# An antibody Fv against an HTH arsR-type domain-containing protein

An aspartate in a loop between helices is the landmark of this site on an HTH arsR-type domain-containing protein from Streptosporangiaceae. The structures here are predictions, and every verdict on binding is computed from their interfaces rather than measured.

Target: MQMGSDIELTDAARGLLKALASDTRQQILMLFAGGIELTVGQVAERMDLAQSATSTHLATLRDGGVLASRREWKTVYYRADPARIGQALADLQAGLQACCPPAGCSPGACG

Starting Fv: VH: QITLKESGPTLVKPTQTLTLTCTVSGFSVTDRAVHWIRQPPGKALEWLGVIRIDGFTNYNAAFMSRLTITKDNSKNQVVLTMNNMDPVDTATYYCARLGGYTEYIAYWGQGTLVTVSS VL: DIQMTQSPSSLSASVGDRVTITCKASQDIDDEVAWYQQKPGKAPKLLIYDASTRATGVPDRFSGSGYGTDFTFTISSLQPEDIATYFCQQQNEIRTTFGQGTKLEIK

Structure prediction before any mutation:
């Protein structure tokens, strides 16, 4: 039985998968543990990456809904977006359960 | 003055474990990551891995099963350990550091040639 | 991992010649390429970073260009002291990779 009209991953779930399809971006995300904000320069220093490469990775994480950004004057601050991450994970789980339920579960019934 | 210097054995037998130490001065291993890179004779550079200021490590996938990088902050040293050495691992081993955010690897040690033979 | 394919593998040129070396990345890496010079028995020396920016103290005859996947390194007027092997390197990912190198000789 399908959930909804089609068995497709939502845009949120696809965005999450695309954003985290890089070991580099997975490690960058972990720097934001605890809800802190970091600038491009702060991430670059912690990761030992060039600022231009870091800026691109952060933009990819933001575009995928994993990070949010805000501007204060000339400086852009990033932080994790746990609400959007949580929704994307829920969407992904629902999509996979509709497609490919675990053994002994019916679609939508596993916890 | 920023310097990095590799030390350790120059001859290793096949199957043995290589241990190299990078001693740095002019900066602290708590402030900057340190990379290990090797170059087999007459061949291209191969990046082996990096240890970040927080101690997290990243390894080249080709070597990660037998490679460990650690550091001792109090001695300002980074240690490369590579298990199960083979003659193809004969190379000059460098430790290295980035120059800045926009410069990639700008500070290199002098390198140490490690020969793996029976 | 991102592969960097460098060409040619070797090159002979005369003093005063314009020399061009290329690198191709297996995926889009913006301008995140560095170029190194390595003389025999020595560690590499950084010449160019971010595709086109010369490192401090590097002569004007060395230049670089490119964006995306295709990158070019140029020596505008070859000098005898430029005999070396030249490498590109991608700086886009933590797991950095190098080109195979181009050995430059004087005719």
């Amino acid at each position: 039985m399908q959930m909804g009209s089609d068995i497709e991953l939502t845009d949120a779930a696809r965005g999450l998968l695309k954003a985290l399809a890089s070991d580099t971006r997975q490690q960058i995300l972990m720097l934001f543990a605890g809800g802190i904000e970091l600038t491009v320069g702060q991430v670059a220093e912690r990761m030992d990456l060039a600022q231009s490469a870091t800026s691109t990775h952060l933009a990819t994480l933001r575009d995928g809904g994993v990070l949010a950004s805000r501007r204060e004057w000339k400086t852009v601050y990033y932080r994790a977006d746990p609400a959007r991450i949580g929704q994307a994970l829920a969407d992904l789980q629902a999509g996979l359960q509709a497609c490919c339920p675990p053994a002994g579960c019916s679609p939508g019934a596993c916890g | 003055q920023i310097t990095l210097k590799e030390s350790g054995p120059t001859l290793v037998k096949p199957t043995q474990t290589l241990t190299l130490t990078c001693t740095v001065s002019g900066f602290s291993v708590t402030d900057r990551a340190v990379h290990w890179i090797r170059q087999p004779p007459g061949k291209a550079l191969e990046w082996l891995g990096v240890i970040r200021i927080d101690g997290f490590t990243n390894y080249n996938a080709a070597f990660m099963s037998r490679l460990t990088i650690t550091k001792d902050n109090s001695k300002n040293q980074v240690v490369l350990t590579m298990n199960n050495m083979d003659p193809v691992d004969t190379a000059t081993y460098y430790c290295a550091r980035l120059g800045g955010y926009t410069e990639y690897i700008a500070y290199w040690g002098q390198g140490t040639l490690v020969t793996v033979s029976s | 991992d991102i592969q960097m394919t460098q060409s040619p593998s070797s090159l002979s040129a005369s003093v005063g010649d314009r020399v061009t070396i290329t690198c191709k990345a297996s995926q889009d890496i913006d301008d995140e390429v560095a170029w190194y010079q390595q003389k025999p028995g020595k560690a590499p020396k950084l010449l160019i970073y971010d595709a086109s920016t010369r490192a401090t103290g590097v002569p004007d005859r060395f230049s670089g260009s490119g964006y995306g996947t295709d990158f070019t390194f140029t020596i505008s007027s070859l000098q005898p002291e430029d005999i070396a092997t030249y490498f590109c390197q991608q700086q886009n990912e933590i797991r950095t990779t190098f080109g195979q190198g181009t050995k430059l000789e004087i005719k």

Numbering is sequential along each chain. That aspartate, target Asp48, forms a salt bridge with heavy-chain Arg32 and a hydrogen bond with heavy-chain His35. The light chain reaches the helices on either side, around target Thr24 and Ser52.

## Light-chain p.Glu32Tyr

This CDR-L1 glutamate lies against target Ser52 and Ala53, hydrogen-bonding to the serine and to the alanine backbone. The tyrosine mutant underperforms in silico and is dropped. It has no reliable pose, so we can only guess that its long phenolic side chain fits poorly in this setting.

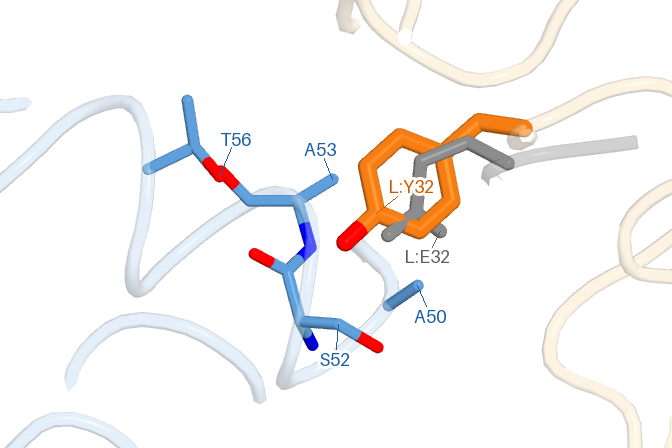
Light-chain p.Glu32Tyr, with the old side chain gray, the new one orange, and target Ser52, Ala53 and Thr56 blue. Here and below, any dashes link polar atoms that lie close in one sampled model; the description keeps to bonds found in a majority of the models.

## Heavy-chain p.Leu98Thr

In CDR-H3, the leucine rests on target Asp48. Threonine is expected to hurt, so leucine stays. The complex cannot be placed with confidence; perhaps a short, branched side chain fails to reach the target loop.

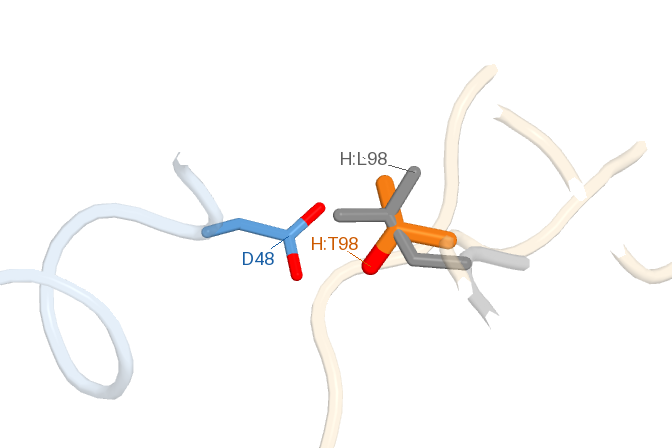
Heavy-chain p.Leu98Thr, overlaid on the earlier pose beside target Asp48.

## Light-chain p.Asn92Leu

This CDR-L3 asparagine hydrogen-bonds to target His57 through its own backbone. Leucine brings a large predicted gain and enters the working design. The bond survives, and leucine adds packing against target Ala53, Thr56 and His57. Covering that helical face with a nonpolar side chain probably explains the gain.

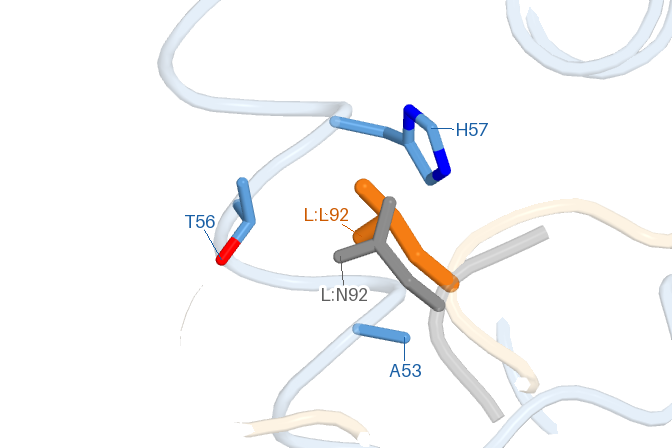
Light-chain p.Asn92Leu with target Ala53, Thr56 and His57.

## Light-chain p.Leu92Val and p.Ile94Leu

Light-chain Leu92 covers that helical face, while light-chain Ile94 touches target Thr24, Met47 and Leu49 and bonds through its backbone to Thr24. The mutant underperforms badly in silico and is discarded. No dependable pose emerges. Both replacements remain hydrophobic, suggesting that shape matters, though either could be responsible.

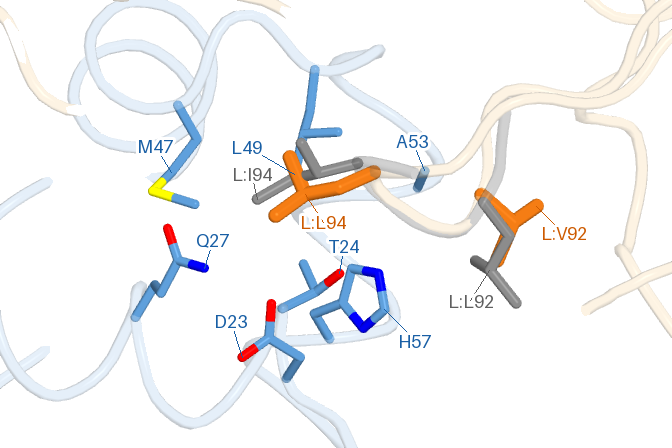
Light-chain p.Leu92Val and p.Ile94Leu with target Thr24, Met47, Leu49 and His57.

## Light-chain p.Glu32Asp

The glutamate bonds to target Ser52 and the Ala53 backbone. Shortening it has a neutral predicted effect, and glutamate stays. Aspartate keeps the serine bond and packs against Ala53 without bonding to its backbone, so that bond looks dispensable.

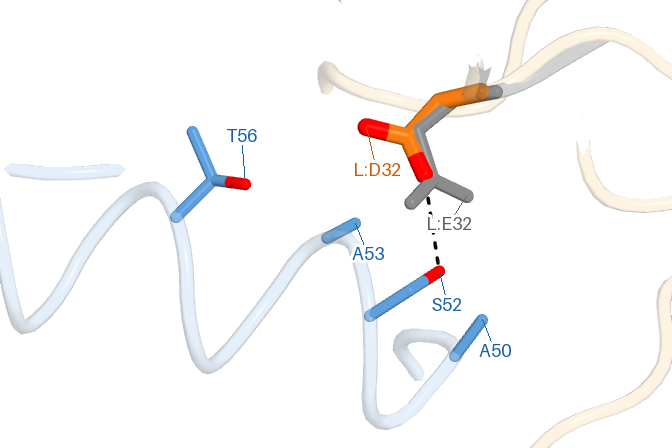
Light-chain p.Glu32Asp with target Ser52 and Ala53.

## Heavy-chain p.Asn58His and p.Glu103Tyr

The CDR-H2 asparagine hydrogen-bonds to target Gln27; the CDR-H3 glutamate touches target Ala50 and bonds to the Gln51 backbone. The predicted effect is negative, and neither replacement is kept. Histidine merely leans on Gln27, and tyrosine on target Leu49 and Ala50. Heavy-chain Arg52 and Phe56 also lose Gln27, and light-chain Arg95 loses its salt bridge to target Asp23. The depleted polar network is a plausible cause.

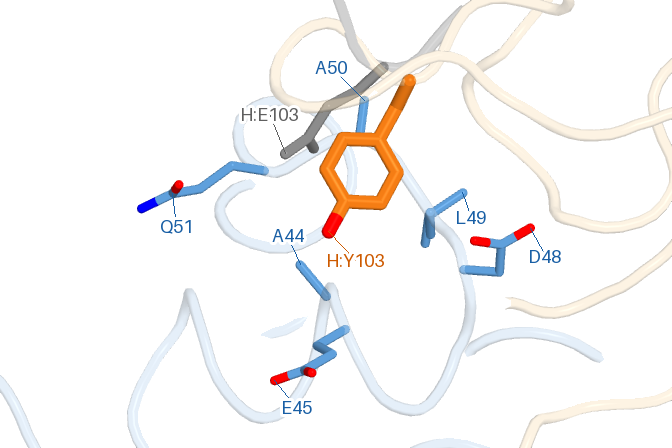
Heavy-chain p.Glu103Tyr with target Leu49, Ala50 and Gln51.

## Light-chain p.Glu32Gln and p.Gln91Glu

The glutamate holds target Ser52 and Ala53, whereas the CDR-L3 glutamine only grazes target Asp48, Leu49 and Ala53. This mutant draws level in silico and is not adopted. Light-chain Gln32 reproduces the glutamate's contacts, suggesting that they need no charge, and light-chain Glu91 stays peripheral. Heavy-chain Leu98 and Tyr101 gain packing as heavy-chain Glu103 disengages.

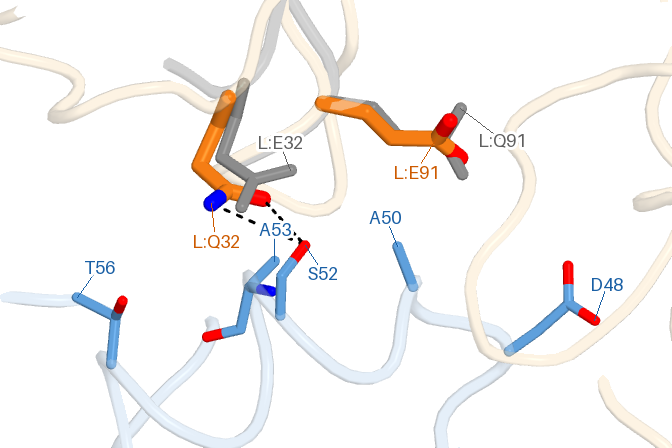
Light-chain p.Glu32Gln and p.Gln91Glu with target Asp48, Ser52 and Ala53.

## Heavy-chain p.Thr102Asp

This CDR-H3 threonine has no lasting contact with the target. Aspartate is expected to help and joins the working design. It hydrogen-bonds to target Ser52 and to the backbone of Gln51 and Ser52. These residues begin a helix, where exposed amide groups probably suit a carboxylate. Nearby, heavy-chain Leu98 gains target Leu49, and heavy-chain Tyr104 takes over target Ala50 as heavy-chain Glu103 lets go.

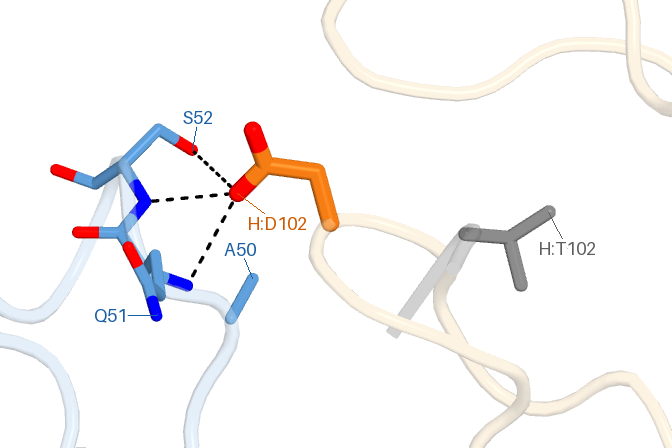
Heavy-chain p.Thr102Asp with target Ala50, Gln51 and Ser52.

## Light-chain p.Glu93Tyr

Here a CDR-L3 glutamate hydrogen-bonds to target Ser22 and Thr24. Tyrosine produces a large predicted loss and is rejected. There is no trustworthy pose, but a bulky ring presumably cannot stand in for a carboxylate between these small polar residues.

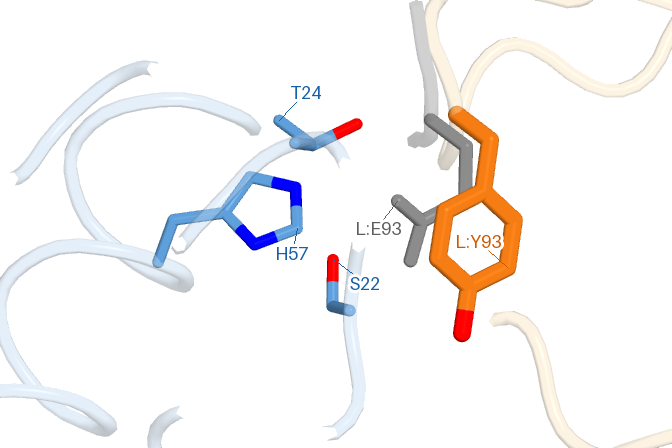
Light-chain p.Glu93Tyr, overlaid on the earlier pose beside target Ser22 and Thr24.

## Heavy-chain p.Asp102Asn and light-chain p.Glu93Leu

The aspartate bonds to target Gln51 and Ser52, and the glutamate to target Ser22 and Thr24. Replacing both is expected to hurt severely, so both stay. The pose becomes uncertain. Leucine's side chain cannot hydrogen-bond and asparagine lacks the charge, but their contributions cannot be separated.

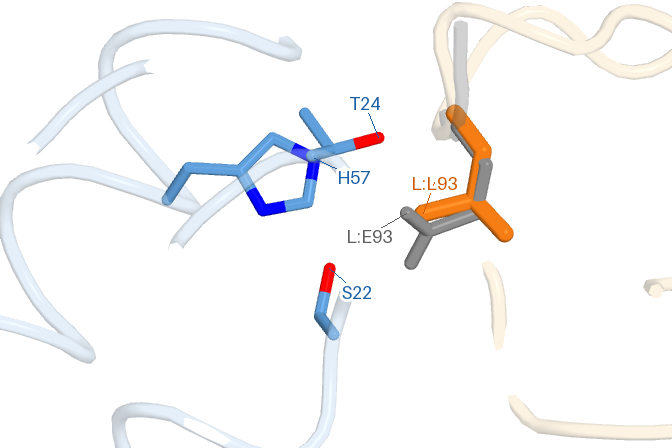
Light-chain p.Glu93Leu, overlaid on the earlier pose beside target Ser22 and Thr24.

## Heavy-chain p.Phe56Ser

The CDR-H2 phenylalanine lies against target Gln27. Serine underperforms in silico and is set aside. It makes no persistent contact. Although heavy-chain Arg52 and Ile53 gain contacts, heavy-chain Asp102 loses its bond to the target Gln51 backbone, and the salt bridge to target Asp23 disappears. The ring may help to orient the wider interface.

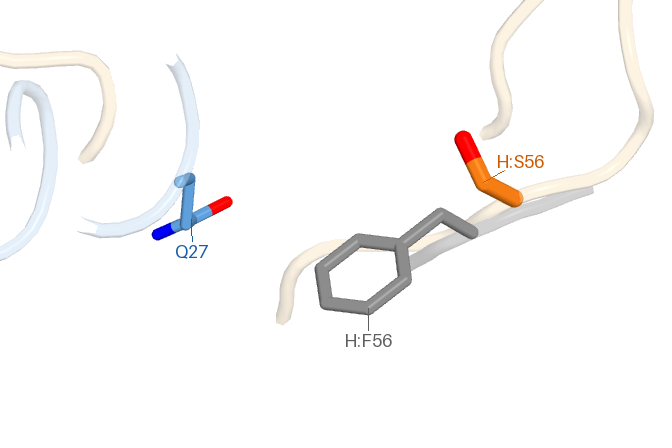
Heavy-chain p.Phe56Ser with target Gln27.

## Heavy-chain p.Asn58Ser

The asparagine's hydrogen-bond partner is target Gln27. With serine the predicted effect is negative, and the working design stands. Serine still bonds to Gln27, so the contacts do not explain the loss.

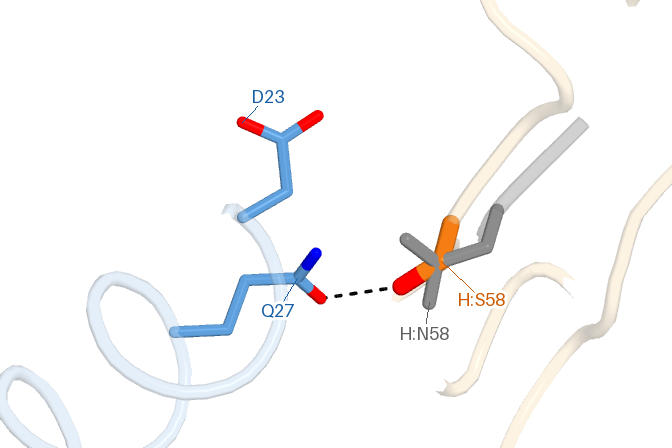
Heavy-chain p.Asn58Ser with target Asp23 and Gln27.

## Light-chain p.Leu92Asn and p.Glu93Asp

The leucine covers target Ala53, Thr56 and His57, and the glutamate bridges target Ser22 and Thr24. A large predicted loss rules this mutant out. Asparagine retains only its backbone bond to His57, aspartate reaches only Thr24, and contacts with target Leu49, Ala50 and Ser52 lapse elsewhere. Undoing the leucine's earlier gain probably contributes, and the shorter acid may add to the cost.

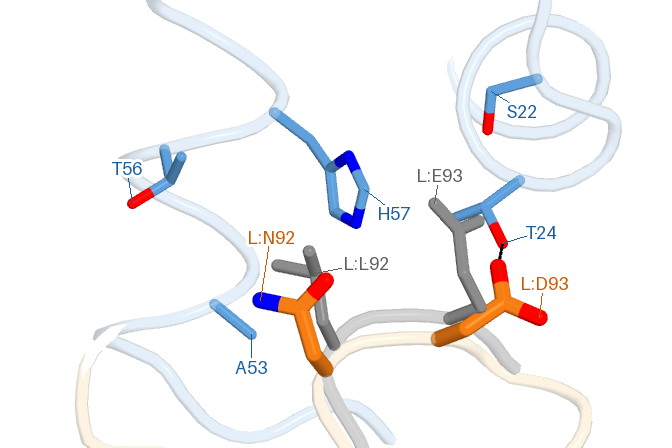
Light-chain p.Leu92Asn and p.Glu93Asp with target Ser22, Thr24, Thr56 and His57.

## Heavy-chain p.Asn58Leu

The amide that bonds to target Gln27 gives way to a hydrocarbon of similar size. The predicted effect is strongly negative, and asparagine remains. Leucine only brushes target Asp23 and Gln27. Taken with histidine and serine, this suggests that the site favors both the polarity and the geometry of asparagine.

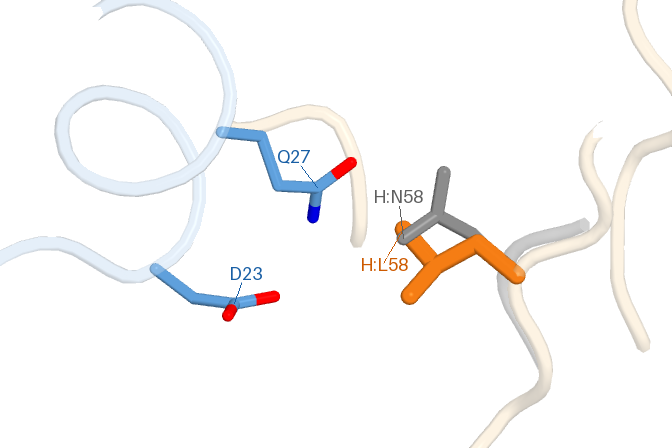
Heavy-chain p.Asn58Leu with target Asp23 and Gln27.

## Heavy-chain p.Leu98Tyr and p.Tyr101Ser

Within CDR-H3, the leucine rests on target Asp48 and Leu49, and the tyrosine on target Gln51. Little change is predicted, and the pair is not carried forward. Heavy-chain Tyr98 keeps the leucine's contacts, reaches target Ala50 and bonds to its backbone, while heavy-chain Ser101 hardly meets the target. A gain at one position may offset a loss at the other.

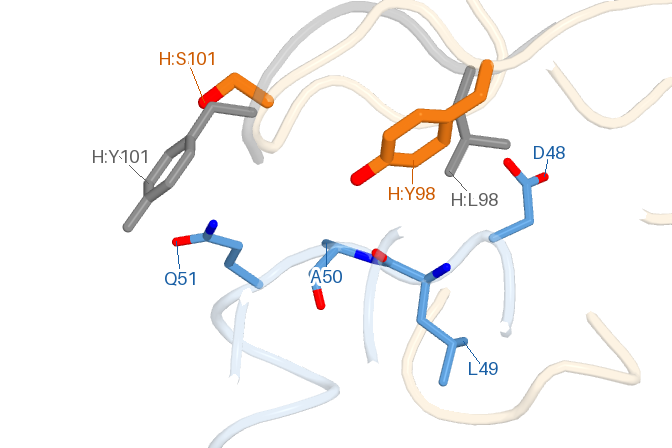
Heavy-chain p.Leu98Tyr and p.Tyr101Ser with target Asp48, Leu49, Ala50 and Gln51.

## Heavy-chain p.Ala33Gly and light-chain p.Glu32Phe

The CDR-H1 alanine touches target Asp48, and the glutamate bonds to target Ser52 and Ala53. This mutant outperforms the working design in silico and takes its place. Glycine bonds through its backbone to Asp48, perhaps because losing the methyl allows a closer approach. Phenylalanine gives up the hydrogen bonds and spreads over target Ser52, Ala53 and Thr56.

Heavy-chain Val50 now meets target Asp48, and heavy-chain Ile53 meets target Glu45 and Arg46, while light-chain Leu92 and Ile94 shed some packing. Neither replacement can take sole credit. Tyrosine's earlier predicted loss at light-chain position 32 could reflect its hydroxyl or the different surrounding sequence.

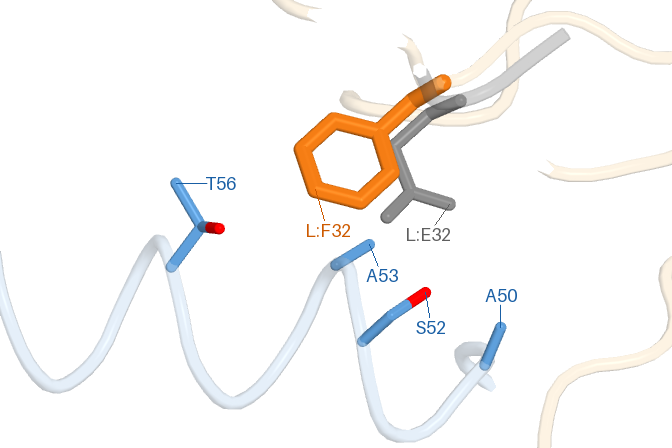
Light-chain p.Glu32Phe with target Ser52, Ala53 and Thr56.

## Heavy-chain p.Tyr104Gly

This CDR-H3 tyrosine sits against target Ala50. Removing the ring makes little difference in silico, and tyrosine is retained. Glycine has no stable contact, and target Ser52 gains a hydrogen bond from heavy-chain Asp102 while losing its bond to light-chain Asp50. The ring's packing appears expendable.

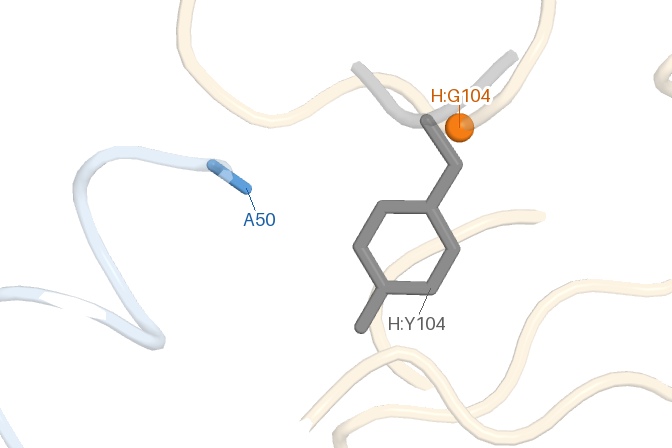
Heavy-chain p.Tyr104Gly with target Ala50.

## The final design and what the target favors

The best design carries heavy-chain p.Ala33Gly and p.Thr102Asp with light-chain p.Glu32Phe and p.Asn92Leu. It far outperforms the starting Fv in silico, and its interface is confidently predicted.

Final Fv: VH: QITLKESGPTLVKPTQTLTLTCTVSGFSVTDRGVHWIRQPPGKALEWLGVIRIDGFTNYNAAFMSRLTITKDNSKNQVVLTMNNMDPVDTATYYCARLGGYDEYIAYWGQGTLVTVSS VL: DIQMTQSPSSLSASVGDRVTITCKASQDIDDFVAWYQQKPGKAPKLLIYDASTRATGVPDRFSGSGYGTDFTFTISSLQPEDIATYFCQQQLEIRTTFGQGTKLEIK

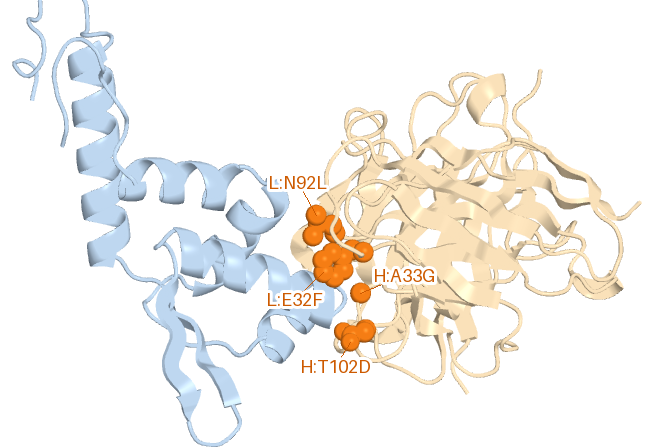
The final complex, with the target pale blue, the Fv pale orange and side chains that differ from the start as orange spheres.

The predictions favor a binder that surrounds target Asp48 with hydrogen bonds from heavy-chain Gly33 and His35 and a sizeable side chain at heavy-chain position 98. On the following helix, they favor heavy-chain Asp102 at its start and nonpolar light-chain Leu92 along its face. Light-chain position 32 is more tolerant, although phenylalanine is supported only together with heavy-chain Gly33.

Around target Ser22, Thr24 and Gln27, the preference is for polar groups of the right reach, namely light-chain Glu93 and heavy-chain Asn58, with heavy-chain Phe56 and light-chain Ile94 best left alone. The predictions argue against making those polar positions hydrophobic, shrinking heavy-chain Leu98 or Phe56, or assuming that conservative replacements in CDR-L3 are harmless.